Target, lipoprotein spr from Bacteroidales: MFGLVYRIYRKAYRTQVSRSSEQLKAQSRKVSKSNLQEGDLVFFSNHRSSKRVGHVGIYLKDRKFIHASTGRGVIISSLDEPYYRKHWICGGRVR

Starting nanobody (VHH), numbered sequentially along the chain: QVQLVESGGGLVQAGGSLRLSCAASGSISSDYLMGWYRQAPGKQRELVAVIYSSRLTIYADSVEGRSTISSDNAKNTVYLQLSSLKPEDTAVYYCNAQDVSSSSSPYAEQYWGQGTQVTVSS

All structures, and all judgments of whether binding rose, fell or held, were computed rather than measured.

## L56Q+S101K

The predicted effect of L56Q+S101K was a decrease in binding. In CDR2, L56 had grazed the target's hydrophobic I58, L60 and I66. Q56 instead lay against target F2 and E38 and hydrogen-bonded to E38, while binder R55 lost its salt bridge to that glutamate, possibly a poor exchange. In CDR3, K101 only brushed the like-charged target K64.

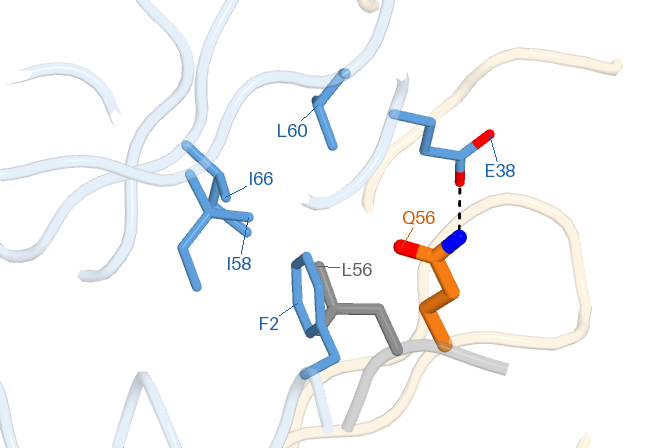
L56Q with target F2, E38, I58, L60 and I66; close-ups show the old side chain gray, the new one orange and target residues blue. Here and below, any dashes link polar atoms that lie close in one sampled model; a bond that most other predictions lack is treated as absent in the text.

## L33Y+S53K

Carrying L33Y+S53K, the binder was predicted to bind far more weakly than the parent. In CDR1, L33 had rested on target I76. Tyrosine added I66 and V74, hydrogen-bonding to the V74 backbone, but CDR3 lost hydrogen bonds at Q98 and V100, so the ring may have crowded that loop. K53, like serine, hardly reached target E38.

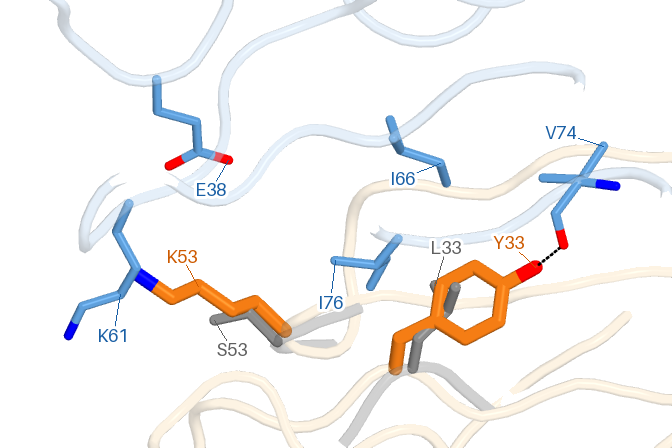
L33Y+S53K with target E38, K61, I66, V74 and I76.

## L56V+I58W

For the L56V+I58W variant, predicted affinity declined. Both CDR2 side chains moved from marginal contacts with the target's strands onto helical residues, V56 meeting I8 and A12, and W58 meeting L4 and R7. Framework E64 lost its salt bridge to target R10, though the contacts did not clearly explain the decline.

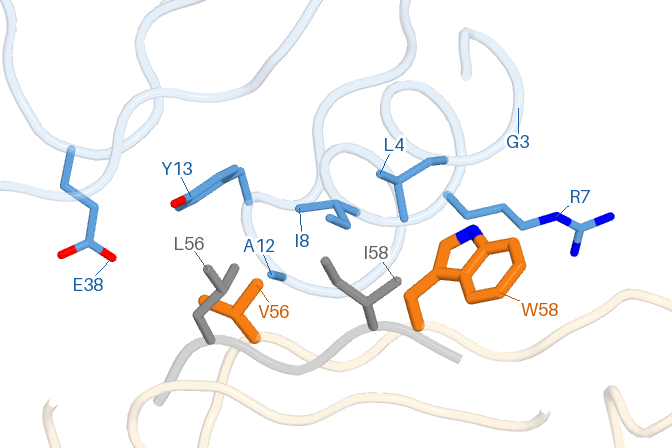
L56V+I58W with target G3, L4, R7, I8, A12, Y13 and E38.

## L33Y+D99N

Once L33Y+D99N was in the sequence, predicted affinity was lower. Y33 touched target I66 as well as I76, while N99 in CDR3 gave up the aspartate's faint contact with I76. The backbone hydrogen bond from binder V100 to target K64 disappeared again, pointing toward the tyrosine as the shared cause.

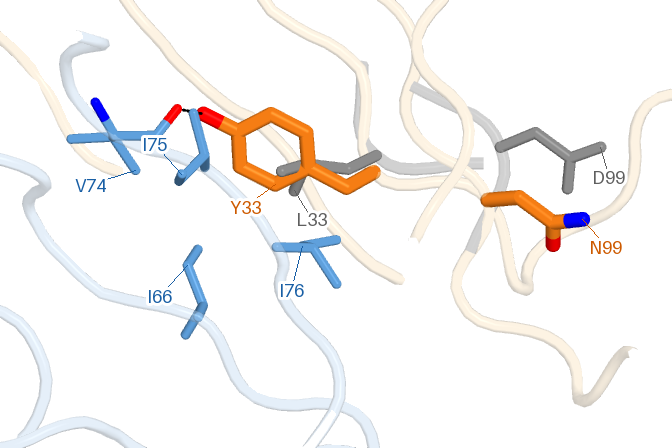
L33Y+D99N with target I66, V74, I75 and I76.

## V50G+Y52F

The computed change in binding for V50G+Y52F was negligible, and the parent was kept. In CDR2, glycine removed the contact between V50 and target V74. F52 retained the tyrosine's packing against target E38 and L60 and added K61, suggesting that the ring mattered more than its hydroxyl.

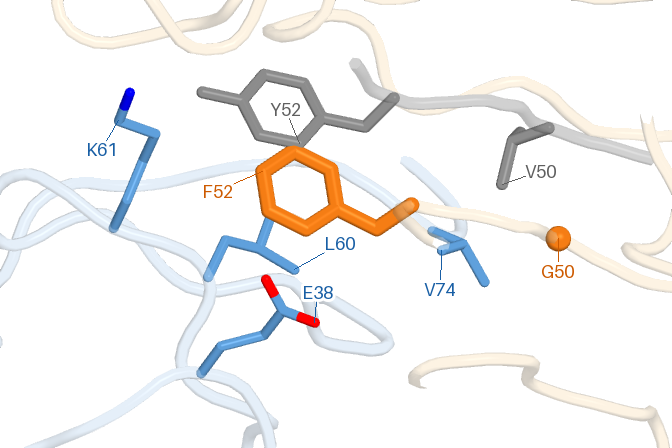
V50G+Y52F with target E38, L60, K61 and V74.

## T57I+Y107H

With T57I+Y107H, the binder was essentially unchanged in predicted binding, and neither substitution was retained. CDR2 position 57 had no stable target contact before or after, and H107 in CDR3 lost only a glancing touch on target E81.

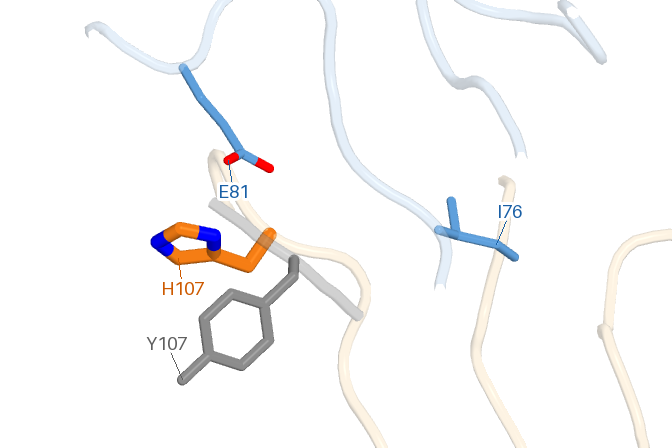
Y107H with target I76 and E81.

## Y52S+L56W

For Y52S+L56W, modelled affinity fell. W56 spread across a hydrophobic patch formed by target I8, A12, Y13, I58, L60 and I66. Serine, however, gave up the packing of Y52 on target E38 and L60, and binder R55 lost its salt bridge to E38. These losses may have outweighed the tryptophan's broader coverage.

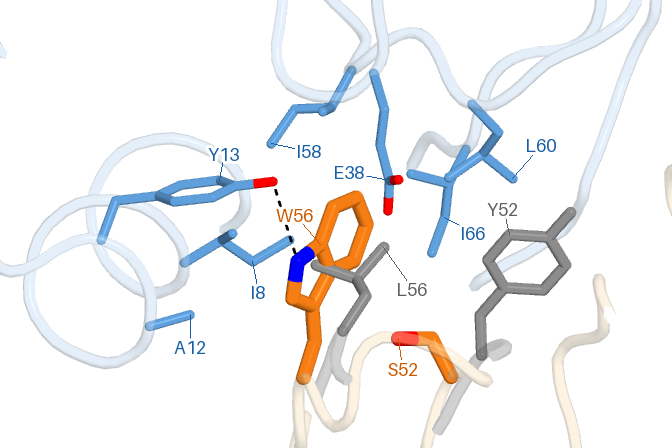
Y52S+L56W with target I8, A12, Y13, E38, I58, L60 and I66.

## S54N+A108L

With S54N+A108L in place, predicted affinity was higher, and this variant became the parent. In CDR3, A108 had touched target I76. Leucine also reached K64, a lysine whose long aliphatic stem suits nonpolar neighbours. The pose shifted, bringing binder L33 onto target I75, Y52 onto I76 and P106 onto D80, at the cost of hydrogen bonds from Q98 and V100. CDR2 position 54 made no lasting contact either way, so leucine was the likelier contributor, though it was not tested alone.

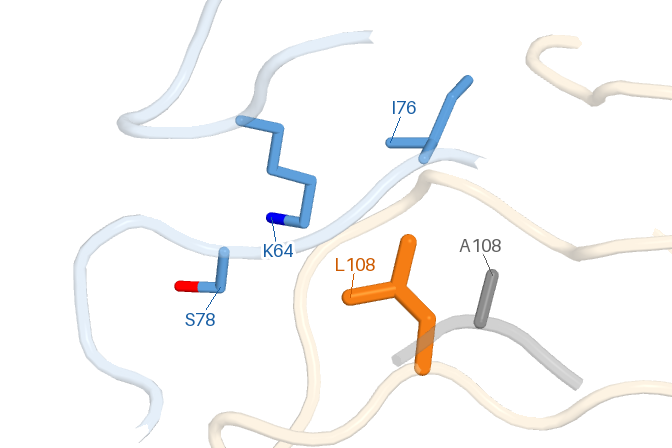
A108L with target K64, I76 and S78.

## L108I

The predicted effect of L108I on binding was about neutral, so leucine stayed. Isoleucine kept the contacts with target K64 and I76 and added S77, with small gains and losses elsewhere. The site apparently accepted either branched hydrophobic shape.

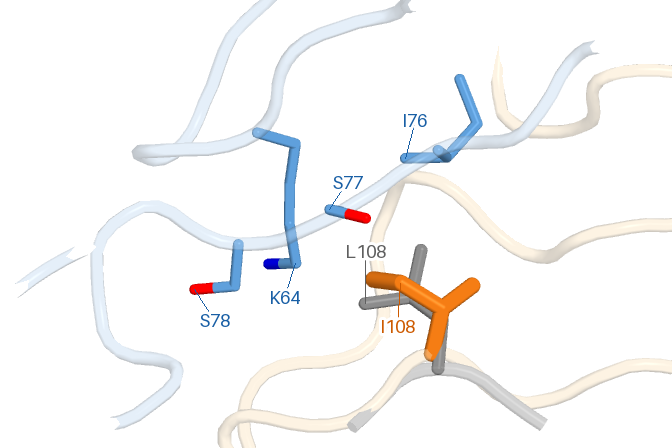
L108I with target K64, I76, S77 and S78.

## L56Y+V100M

Carrying L56Y+V100M, the binder improved in predicted binding and became the new parent. L56 had been resting on target I8. Tyrosine covered I8, A12 and Y13 and hydrogen-bonded to Y13 and E38, pairing a nonpolar face with a polar tip. The longer, flexible M100 extended the valine's contacts with target K64 and I76 to L60 and K61. Either substitution, or both, could have supplied the gain.

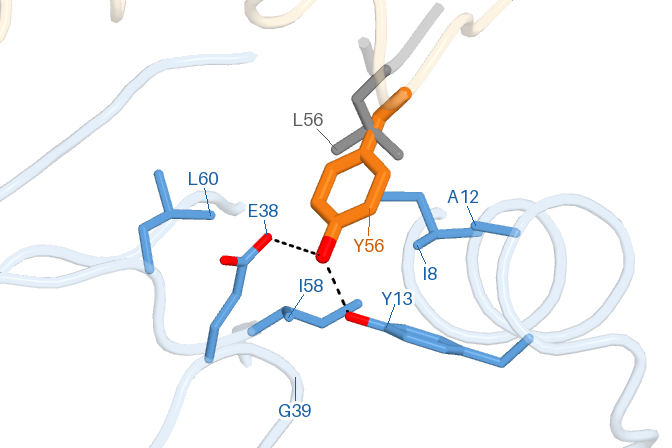
L56Y with target I8, A12, Y13, E38, G39, I58 and L60.

## R55N+P106S

For the R55N+P106S variant, predicted affinity dropped sharply. Short, neutral N55 lost the arginine's packing and salt bridge with target E38. In CDR3, S106 kept target E81 but not D80, and neighbouring Y107 left target P82. Losing the charge pair and the proline's rigidity may both have hurt.

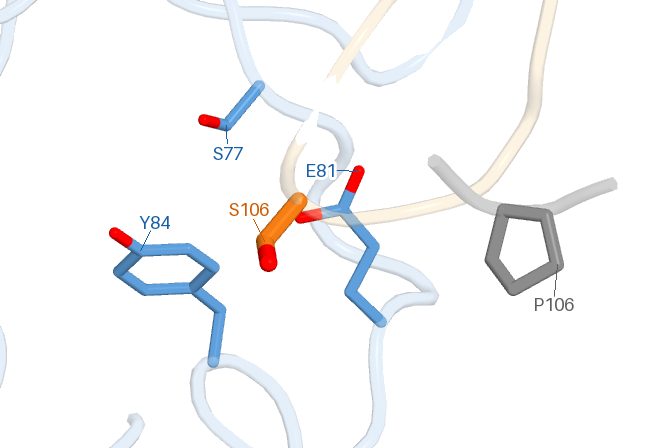
P106S with target S77, E81 and Y84, the parent overlaid on the variant's pose.

## Y52S+Y56S

Once Y52S+Y56S was introduced, predicted affinity was far lower, and no reliable binding pose emerged. In the parent, Y52 lay on target L60 and I76, and Y56 on I8, A12 and Y13. Serines were presumably too small to cover that largely hydrophobic surface.

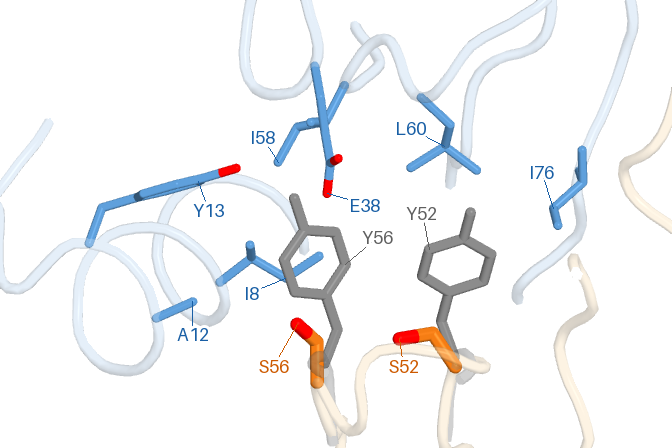
Y52S+Y56S with target I8, A12, Y13, E38, I58, L60 and I76, the variant overlaid on the parent's pose.

## L33K+Y56F

The predicted result of L33K+Y56F was a large decrease in binding, with the pose left uncertain. Lysine put a charge where L33 had met target V74, I75 and I76, which was probably costly. Phenylalanine removed the hydroxyl available for bonding to target Y13 and E38, but its share of the loss could not be separated.

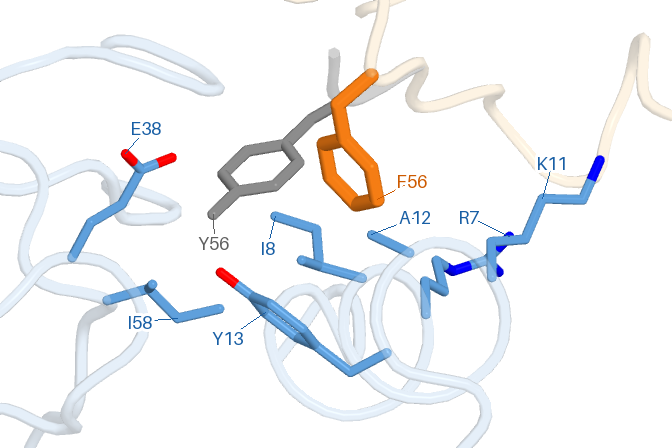
Y56F with target R7, I8, K11, A12, Y13, E38 and I58, the variant overlaid on the parent's pose.

## Y52E+Y56P

Bearing Y52E+Y56P, the binder was severely impaired in predicted binding and could not be placed with confidence. Glutamate replaced the ring on target L60 and I76 with a charge. Proline removed the ring on target I8, A12 and Y13 and may also have distorted CDR2.

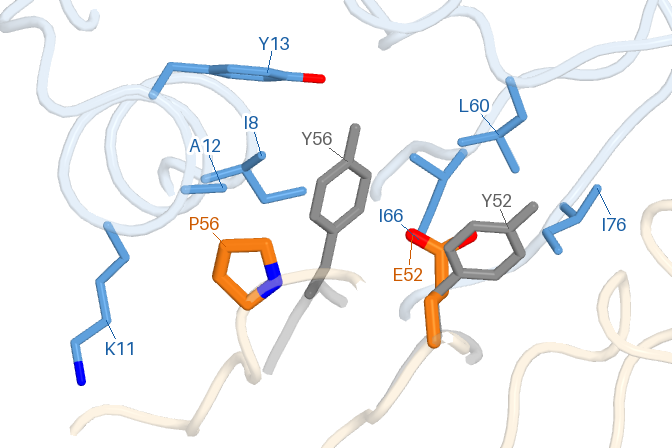
Y52E+Y56P with target I8, K11, A12, Y13, L60, I66 and I76, the variant overlaid on the parent's pose.

## L33S+L108M

For L33S+L108M, computed affinity declined steeply, and no dependable pose was found. Both leucines had touched target I76. Methionine preserved hydrophobic bulk at 108, so the small, polar serine facing the target's V74–I76 strand was the more plausible culprit.

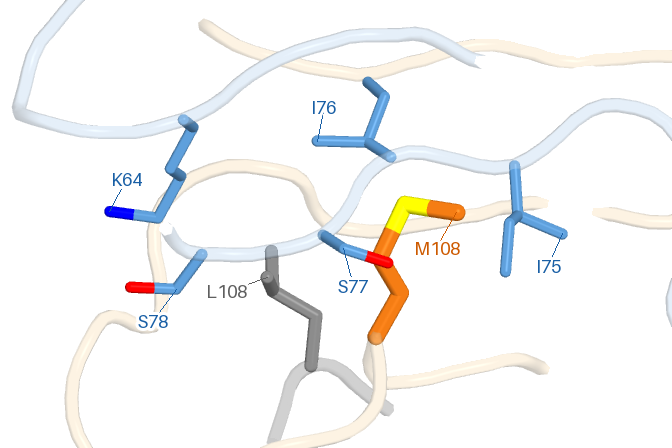
L108M with target K64, I75, I76, S77 and S78, the variant overlaid on the parent's pose.

## I58V

Once I58V was in the sequence, predicted affinity was higher, and the substitution was carried forward. Valine kept the isoleucine's contacts with target L4 and I8 and added F2. Nearby, binder Y56 gained packing on the target's own I58 while losing its hydrogen bond to E38. The smaller side chain may have let CDR2 settle more snugly.

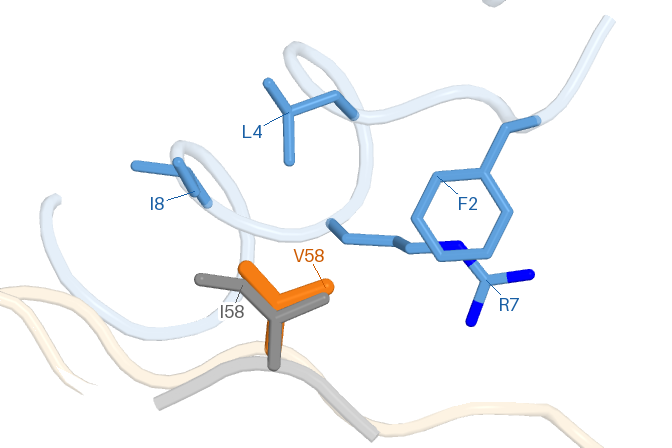
I58V with target F2, L4, R7 and I8.

## Y56I+P106L

The computed change for Y56I+P106L was a decrease in binding. I56 held only target I8, giving up the tyrosine's packing on A12, Y13, I58 and L60 and its hydrogen bond to Y13. L106 still met target D80 and E81, although binder Y107 lost P82. The reduced coverage at 56 seemed the larger cost.

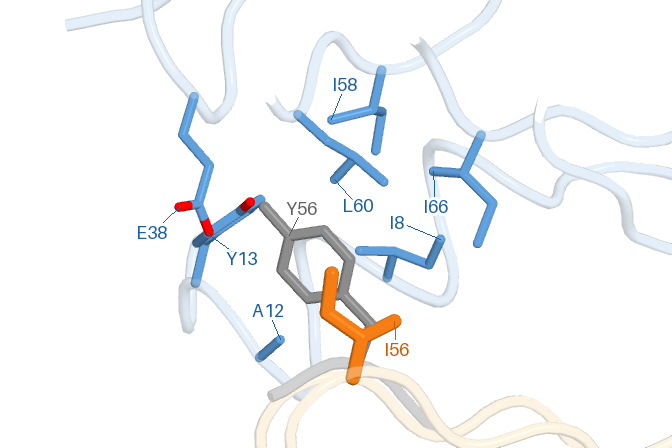
Y56I with target I8, A12, Y13, E38, I58, L60 and I66.

## Q98L+L108T

Carrying Q98L+L108T, the binder was predicted to be much weaker than the parent. Q98 had lain against target I75 and I76 and hydrogen-bonded to the I76 backbone. Leucine, unable to form that bond, kept only I75. The smaller T108 left target K64 and I76, so both substitutions probably loosened the hold of CDR3 on this strand.

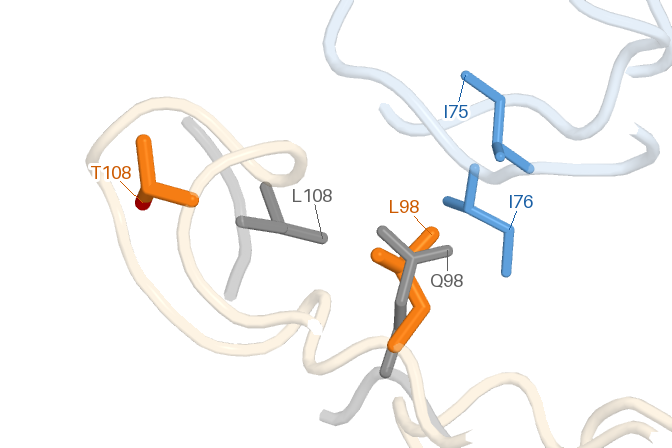
Q98L+L108T with target I75 and I76, the parent overlaid on the variant's pose.

## Final design and target preferences

The best design carried S54N+L56Y+I58V+V100M+A108L. It had a confidently modelled interface and was predicted to bind far better than the starting nanobody.

Final sequence: QVQLVESGGGLVQAGGSLRLSCAASGSISSDYLMGWYRQAPGKQRELVAVIYSNRYTVYADSVEGRSTISSDNAKNTVYLQLSSLKPEDTAVYYCNAQDMSSSSSPYLEQYWGQGTQVTVSS

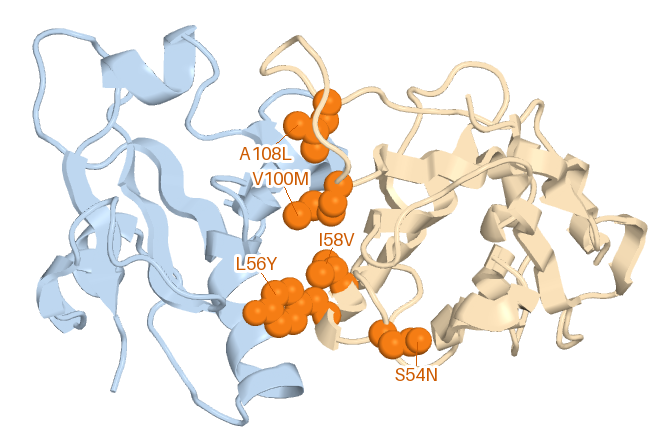
The final complex, with the target pale blue, the binder pale orange and side chains that differ from the start as orange spheres.

The predictions favored nonpolar coverage of two adjoining target surfaces. Around the target's V74–I76 strand, L60 and K64, they favored binder L33, an aromatic ring at 52, methionine at 100, and leucine or isoleucine at 108. On the helical side, they favored Y56 bridging target I8, A12 and Y13 to I58 and L60, with a compact V58 against target F2, L4 and I8.

Polar partners completed the modelled interface. Binder R55 paired with target E38, D31 with target K61, and framework D61 and E64 with target R7. Binder Y37 and Q98 hydrogen-bonded to the backbone of target V74 and I76, and P106 rested on target D80 and E81.

The predictions disfavored tyrosine, lysine or serine at 33, serine or glutamate at 52, loss of Y56 or P106, and removal of the polar contacts at 55 and 98. These cautions all came from paired substitutions, so they were less certain for any single position.